Scientist: The target is a DUF3253 domain-containing protein from Flavobacteriales: MSEIIRNAHLKFAKDRGFEKTFCPSEVARELFPDIWREKMDEVRNVAQELINENLIEVSQKGEIKNQNISKLIGPIRLRLKKPL

The starting antibody Fv, numbered sequentially along each chain, is: VH: EVQLVQSGAEVKKPGASVKVSCKASGYSFKYHILHWVRQAPGQGLEWIGGILPFLDIIFYRRKFQGRVTMTADTSTSTVYMELSSLRSEDTAVYYCARLPRSSSKYKDYWGQGTLVTVSS VL: DVQVTQSPSSLSASVGDRVTITCRSSQSIINNNGNSRLSWYLHKPGKAPQLLIYEASNRASGVPDRFSGSGSGTDFTLTISSLQPEDFATYYCQQNLYLPYTFGQGTKVEIK

The two are predicted to dock like this:
């Protein structure tokens, strides 16, 4: 389950590149169209693991956030992180 | 069963390049980072970098900037690490590894190592 | 870069001894989940390194319970409660929160 969600995040990140963002609900809707709201916490947790792997970054209102996604309130955006 | 099989030992002269291969099996090759770690004689372990094949994203130590290239061939599930402008201090055993992600239960997987000797 | 420094660089011990190795990070390596991204590895000549401990205190699969890790943030300890013949090796800590990932200089545990 979490590997499927992880790979979906990676596919969205690759398709959007370094300049465009996506949101966790796009991943949830792609994988779980009928129950995506119920899957949002799981999807956000997998996004956090990808952040910890230095693969994606999270932002709110255009600002990169360093807090755990679970501590962020309101909409978030995800994006492929540029390597060093 | 996860396996990482590396190419054989190499002897090179200073200024040359070496390309070490790491063939993976037993897991979804393109979705996991494959890392490179080396150990020079009498020295400790040194992380060189890694590659995530699906994204073709390479991570490396800045000291190797301009000298290291990593590529992945998903059709053969093989990663290549090329180190150029070799010096004697590059003499080391080079390992590829699948290291644990941020999860609660993990096993690491390592290649057998490839000795690269740089001598005049 | 985040540096991790081990102490001691080497030690001599006998089978059955309790061994303690310390690792200090130049800055905190707690991730945004509250986990310290500190691993301990065992390395023997002619063999690949082997993960012992991840996230400071968790034993990797198949690692005997005589190995334990503790600490958080910047200060970490690997303890071997009763040294066995197969435990004579070099031990490395590694931080894996900030790129580049970095290893300590190693601690060689030798037969007394």
């Amino acid at each position: 389950m979490s590997e499927i969600i992880r790979n979906a995040h990676l596919k969205f990140a690759k398709d959007r590149g370094f300049e465009k963002t996506f949101c966790p609900s796009e991943v949830a809707r792609e994988l779980f169209p009928d129950i995506w709201r119920e899957k949002m916490d799981e999807v956000r947790n997998v996004a956090q693991e990808l952040i910890n792997e230095n693969l994606i970054e999270v932002s709110q209102k255009g600002e990169i956030k360093n807090q755990n996604i679970s501590k962020l309130i309101g909409p978030i955006r995800l994006r492929l992180k540029k390597p060093l | 069963e996860v396996q990482l099989v590396q190419s054989g030992a190499e002897v090179k002269k200073p200024g040359a390049s070496v390309k070490v291969s790491c063939k993976a099996s037993g897991y979804s090759f393109k979705y996991h980072i494959l890392h490179w770690v080396r150990q020079a004689p009498g020295q400790g372990l040194e992380w060189i970098g890694g590659i995530l094949p699906f994204l073709d994203i390479i991570f490396y130590r800045r000291k190797f900037q301009g000298r290291v290239t990593m590529t992945a061939d998903t059709s053969t599930s093989t990663v290549y690490m090329e180190l150029s402008s070799l010096r004697s201090e590059d003499t080391a055993v080079y390992y590829c590894a699948r290291l644990p992600r941020s999860s609660s239960k993990y096993k690491d997987y390592w290649g057998q190592g490839t000795l690269v000797t740089v001598s005049s | 870069d985040v540096q991790v420094t081990q102490s001691p660089s080497s030690l001599s011990a006998s089978v059955g001894d309790r061994v303690t190795i310390t690792c200090r990070s130049s800055q905190s390596i707690i991730n945004n989940n509250g986990n310290s991204r500190l691993s301990w590895y065992l390395h023997k000549p002619g063999k690949a390194p082997q993960l012992l401990i991840y996230e400071a205190s968790n034993r990797a699969s198949g690692v005997p319970d005589r190995f334990s890790g503790s600490g958080s943030g910047t200060d970490f300890t690997l303890t071997i409660s009763s040294l066995q013949p197969e435990d004579f090796a070099t031990y490395y800590c590694q931080q894996n929160l900030y790129l580049p990932y970095t290893f300590g200089q190693g601690t060689k545990v030798e037969i007394k």

Colleague: All structures and outcomes here are computed rather than measured, so real binding may differ.

Scientist: The first step is heavy R101H. Arg101 forms salt bridges with target Glu3 and Glu53 but lies against the like-charged target Arg6. Which binds more strongly, the variant or the start?

Colleague: The start is predicted to, so it stays. His101 touches target Glu53 without either salt bridge. It probably gives up that attraction while remaining bulky.

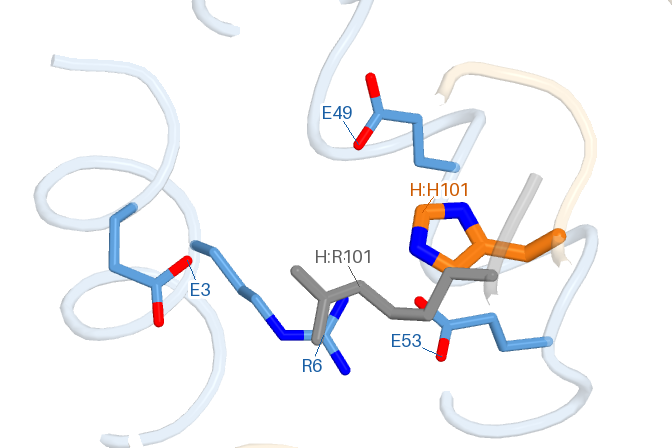
Heavy R101H near target Glu3, Arg6 and Glu53, with the old side chain gray, the new one orange and target residues blue. The close-ups each come from a single predicted structure, whose polar contacts are dashed; the text follows the consensus of the predictions, so the two can differ.

Scientist: Heavy Leu55 rests against target Lys14 and Leu80. How would heavy L55W change the interaction?

Colleague: It is expected to weaken it greatly. No reliable pose emerges, so I can only infer that tryptophan is too large there.

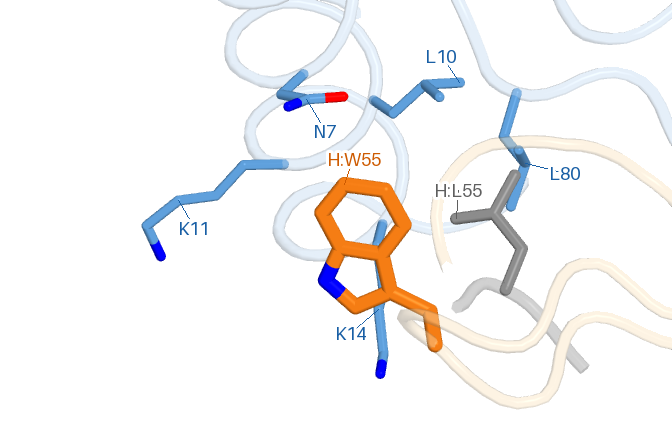
Heavy L55W near target Leu10, Lys14 and Leu80.

Scientist: Back at heavy Arg101, with its bridges to target Glu3 and Glu53, would R101S hurt the grip?

Colleague: No, the predicted grip improves, making this the running best. Ser101 has no stable contact, but heavy His32 and Ser103 reach target Glu3, and light Asn31 hydrogen-bonds to target Glu49. Serine, smaller than histidine, may let the surrounding loops settle.

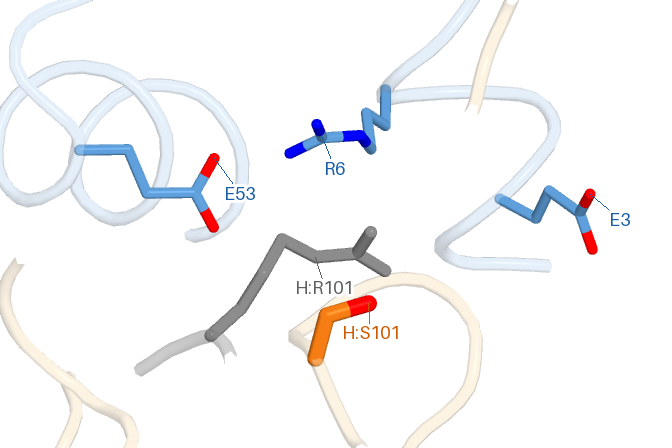
Heavy R101S near target Glu3, Arg6 and Glu53.

Scientist: Light Asn32 now touches target Asn45 and Gln48 and hydrogen-bonds to target Asn68. Will light N32V let the binder engage more strongly?

Colleague: No, far less strongly in the prediction. Val32 meets target Gln48 and Gln67, but its side chain cannot hydrogen-bond, and light Asn31 loses target Glu49. This polar patch seems to need a polar partner.

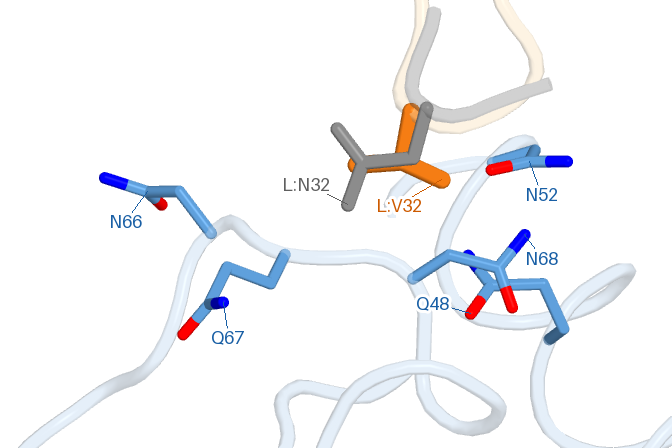
Light N32V near target Gln48, Gln67 and Asn68, with the old binder overlaid on the new pose.

Scientist: What's the verdict on heavy P100Y, S103G, S104G and K105I together? Only Ser103 has a steady contact, with target Glu3.

Colleague: Unfavorable: much weaker predicted binding. The pose shifts, Gly103 grazes target Glu49, and the other three still make no lasting contact. Removing proline and adding glycines may loosen the loop, though no single mutation can be blamed.

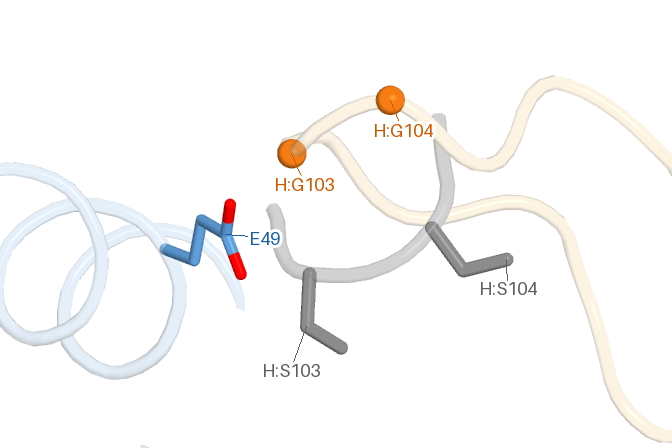
Heavy S103G and S104G near target Glu49, with the old binder overlaid on the new pose.

Scientist: Next come heavy Y31F, I33Q and F54L with light N31D. On the target, heavy Tyr31 touches Asn7 and Lys11, heavy Ile33 skims Arg6 and Glu53, heavy Phe54 covers Leu10, Lys11 and Lys14, and light Asn31 bonds to Glu49. Is binding unaffected?

Colleague: No, predicted binding drops. Heavy Leu54 misses target Lys11, and light Asp31 touches target Asn52 instead of Glu49. Reduced packing and repulsion between acids could both contribute.

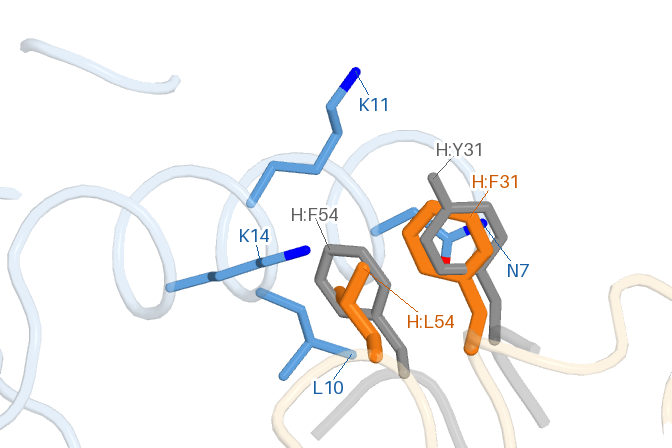
Heavy Y31F and F54L near target Asn7, Leu10, Lys11 and Lys14.

Scientist: Heavy Lys107 has no stable target contact. How does heavy K107L rank against the running best?

Colleague: The running best is predicted to bind far more strongly. Leu107 makes no steady contact either, yet heavy Phe54 loses its backbone bond to target Lys14, and heavy Leu55 leaves target Leu80. The effect looks indirect, and the contacts don't reveal its cause.

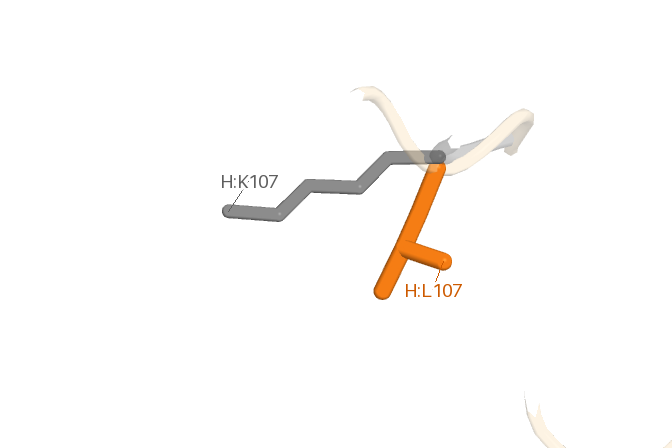
Heavy K107L, with no target residue close enough to draw.

Scientist: Take heavy I33D and L55Y with light N32L and Y98L. On the target, heavy Ile33 brushes Arg6 and Glu53, heavy Leu55 meets Lys14 and Leu80, light Asn32 meets Asn45, Gln48 and Asn68, and light Tyr98 meets Asn52. How would the interaction change?

Colleague: It would weaken sharply, by the prediction, with no dependable pose. Enlarging heavy Leu55 and making light Asn32 nonpolar echo earlier losses, but this step doesn't separate them.

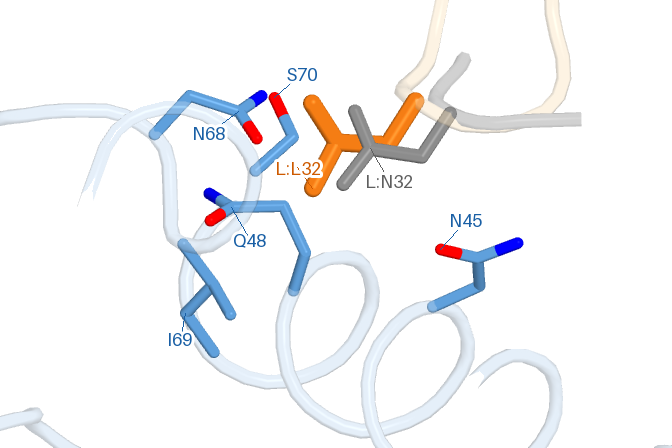
Light N32L near target Asn45, Gln48 and Asn68, with the variant overlaid on the earlier pose.

Scientist: Would heavy Y31F, P53A, S101K and S104G hurt the grip? Only Tyr31 steadily touches the target, at Asn7 and Lys11.

Colleague: Yes, modelled binding weakens greatly, and the placement is too uncertain to read contacts. Lys101 may restore unwelcome bulk and charge near target Arg6, or the other mutations may disturb the loops.

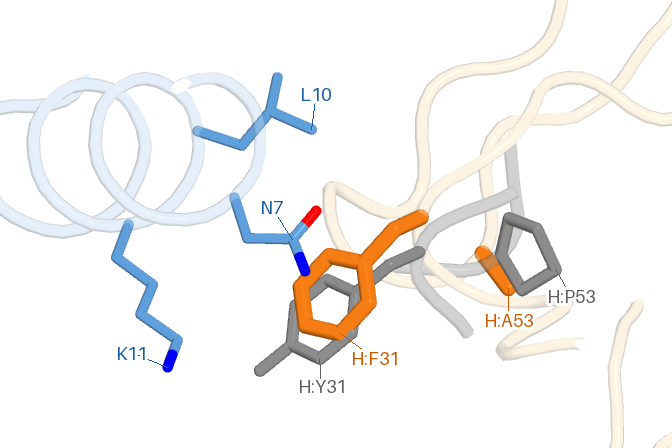
Heavy Y31F and P53A near target Asn7, Leu10 and Lys11.

Scientist: Now heavy Y31W, I33Q and S103D with light L97Y. On the target, heavy Tyr31 meets Asn7 and Lys11, heavy Ile33 grazes Arg6 and Glu53, heavy Ser103 meets Glu3, and light Leu97 grazes Glu49 and Asn52. Will the binder engage more strongly?

Colleague: Yes, more strongly as modelled, and all four join the running best. In a shifted pose, heavy Trp31 lies against target Asn7 and Leu10, and heavy Gln33 hydrogen-bonds to target Glu53's backbone. Heavy Asp103 forms a salt bridge with target Arg6, and light Tyr97 makes a backbone bond with target Asn54. Broader packing and new polar pairings may share the credit.

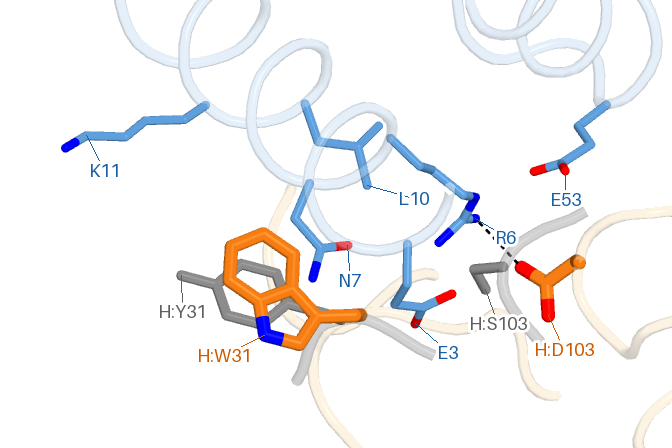
Heavy Y31W and S103D near target Arg6, Asn7, Leu10 and Glu53.

Scientist: What's the verdict on heavy W31Y alone, reverting the ring on target Asn7 and Leu10?

Colleague: Unfavorable: far weaker computed binding, so tryptophan matters here. Tyr31 keeps those contacts and adds target Lys11, while heavy Asp103 loses its backbone bond to target Glu53. That hardly explains so large a drop, but the broader ring may fit better.

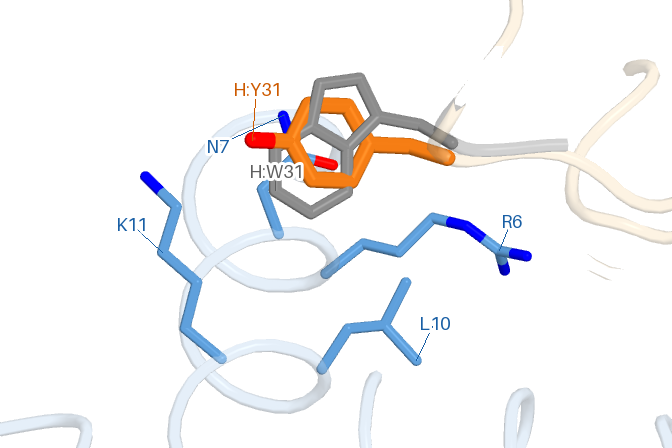
Heavy W31Y near target Arg6, Asn7, Leu10 and Lys11.

Scientist: Light Asn31 now rests on target Asn52. Is it true that light N31D would leave binding unaffected?

Colleague: No, binding is expected to drop. Asp31 keeps that contact, with mixed gains and losses elsewhere. A negative charge probably sits poorly near target Glu49 and Glu53.

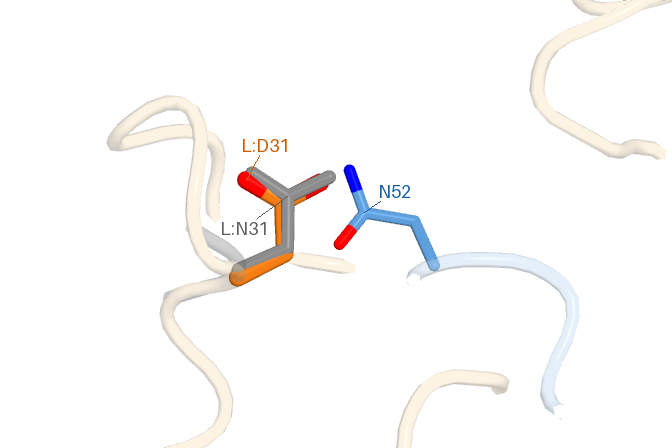
Light N31D beside target Asn52.

Scientist: Rank heavy W31H and I58Y plus light N31Q and N32H against the running best. On the target, heavy Trp31 contacts Arg6, Asn7 and Leu10, heavy Ile58 skims Pro83, light Asn31 touches Asn52, and light Asn32 contacts Asn66, Gln67 and Asn68.

Colleague: The running best has much stronger predicted binding. The variant finds no convincing pose. Losing tryptophan is a plausible cause, though the other mutations may contribute.

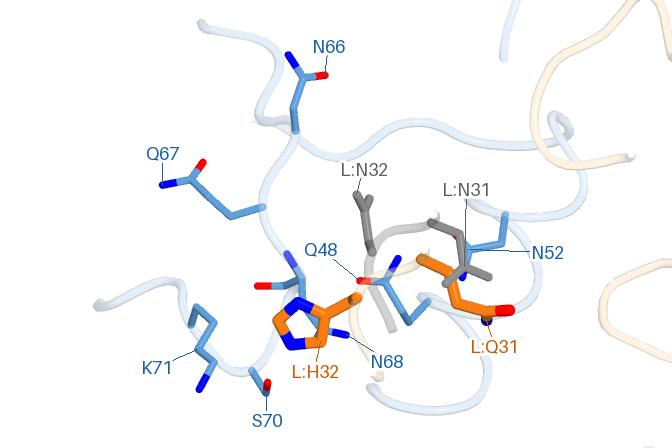
Light N32H and N31Q near target Asn52, Asn66, Gln67 and Asn68, with the variant overlaid on the earlier pose.

Scientist: How would heavy W31F, F54L and D103G with light N31D change things? On the target, heavy Trp31 and Phe54 cover the helix from Arg6 to Lys14, heavy Asp103 engages Arg6 and Glu53, and light Asn31 touches Asn52.

Colleague: They would greatly weaken the modelled interaction. Heavy Phe31 misses target Leu10, heavy Leu54 misses target Lys11, and heavy Gly103 loses the salt bridge. The smaller side chains probably cover the helix less well.

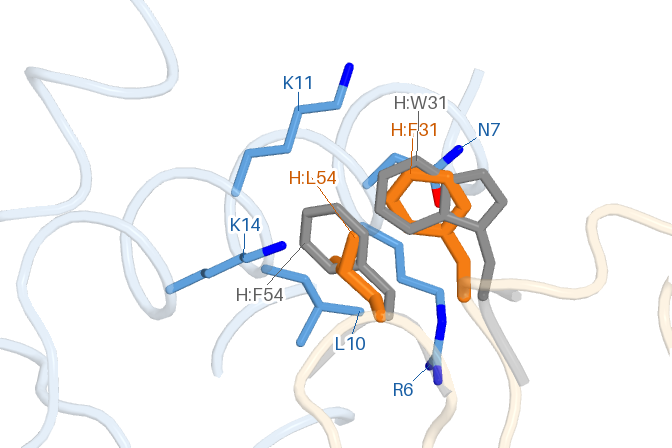
Heavy W31F and F54L near target Arg6, Leu10, Lys11 and Lys14.

Scientist: Heavy Ile57 leans on target Leu80. Would heavy I57R hurt the grip?

Colleague: No, it is predicted to improve it, and Arg57 enters the running best. It hydrogen-bonds to the backbones of target Asn54 and Lys81 and lies along target Leu55 and Pro83, as the pose shifts. Its long stem and branched tip likely let it span both loops.

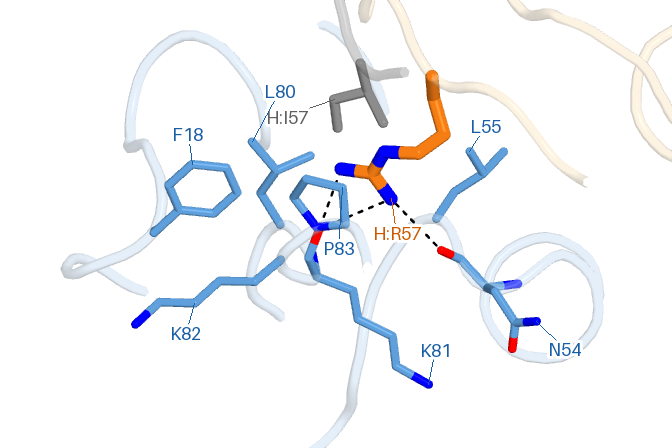
Heavy I57R near target Asn54, Leu55, Leu80, Lys81 and Pro83.

Scientist: With Arg57 linking target Asn54 and Lys81, will heavy R57K engage more strongly?

Colleague: No, less strongly by the prediction. Lys57 keeps target Asn54 and Leu55 but loses target Lys81 and Pro83. The charge is unchanged, so arginine's reach and extra hydrogen-bond donors appear to matter.

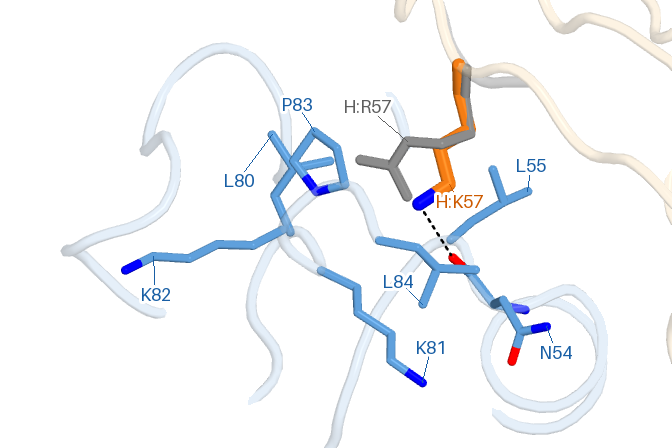
Heavy R57K near target Asn54, Leu55, Lys81 and Pro83.

Scientist: Heavy His32 hydrogen-bonds to target Glu3. What's the verdict on heavy H32K?

Colleague: Indifferent: no real change is predicted, so histidine stays. Lys32 forms a salt bridge with the same glutamate, apparently an even trade.

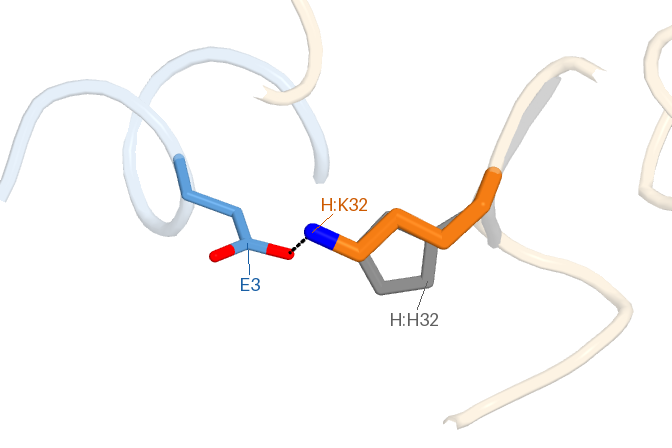
Heavy H32K beside target Glu3.

Scientist: Consider heavy R57S and D103E with light N33H and Y98H. On the target, heavy Arg57 links Asn54 and Lys81, heavy Asp103 touches Arg6, light Asn33 bonds to Asn45, and light Tyr98 rests on Asn52. Would binding be unaffected?

Colleague: No, computed binding falls steeply. Heavy Glu103 forms a salt bridge with target Arg6, but heavy Ser57 only brushes target Leu55, light His33 loses the hydrogen bond, and light His98 has no steady contact. Losing arginine probably contributes, though this step doesn't isolate it.

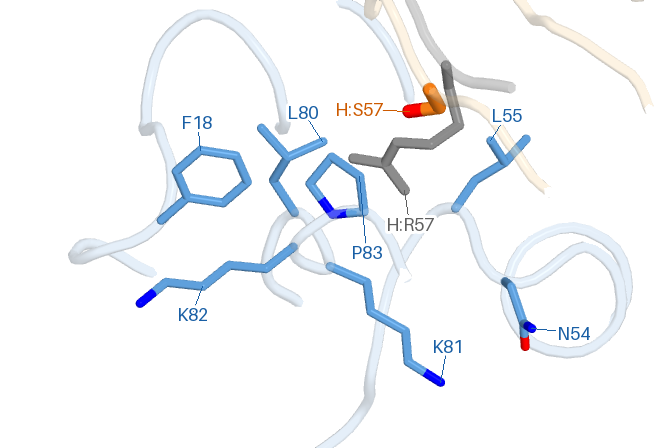
Heavy R57S near target Asn54, Leu55, Lys81 and Pro83.

Scientist: Which design is best overall?

Colleague: The one carrying heavy Y31W, I33Q, I57R, R101S and S103D with light L97Y. It has a confidently modelled interface and is predicted to bind far better than the start: VH: EVQLVQSGAEVKKPGASVKVSCKASGYSFKWHQLHWVRQAPGQGLEWIGGILPFLDRIFYRRKFQGRVTMTADTSTSTVYMELSSLRSEDTAVYYCARLPSSDSKYKDYWGQGTLVTVSS VL: DVQVTQSPSSLSASVGDRVTITCRSSQSIINNNGNSRLSWYLHKPGKAPQLLIYEASNRASGVPDRFSGSGSGTDFTLTISSLQPEDFATYYCQQNYYLPYTFGQGTKVEIK

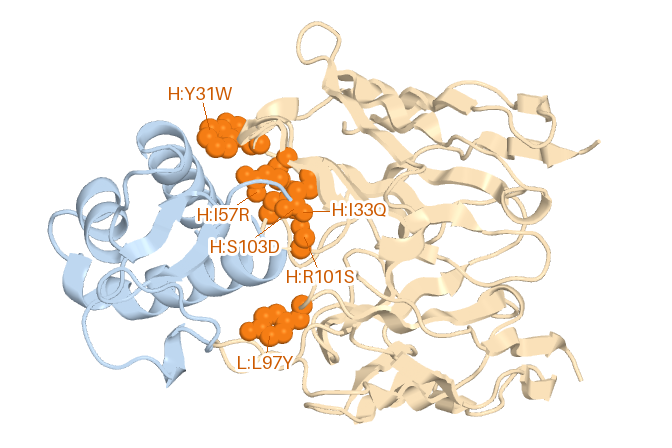
The final complex, with the target pale blue, the binder pale orange and side chains that differ from the start as orange spheres.

Scientist: What does this target want from a binder?

Colleague: The predictions favor broad rings against the target helix from Arg6 to Lys14: tryptophan at heavy 31 and, less certainly, phenylalanine at heavy 54. They favor leucine at heavy 55, arginine at heavy 57 to reach the target's loop backbones, and a small serine at heavy 101.

The target's acids are met by hydrogen-bond donors: histidine or lysine at heavy 32 for Glu3, heavy Gln33 for Glu53, and light Asn31 for Glu49. Light Asn32 suits the polar patch around target Asn68, while light Tyr97 and Tyr98 cover target Asn52, though neither tyrosine is tested alone.

The predictions argue against large rings at heavy 55, bulk at heavy 101, an acid at light 31 and nonpolar residues at light 32. They also favor keeping heavy Lys107, even though it makes no steady contact with the target.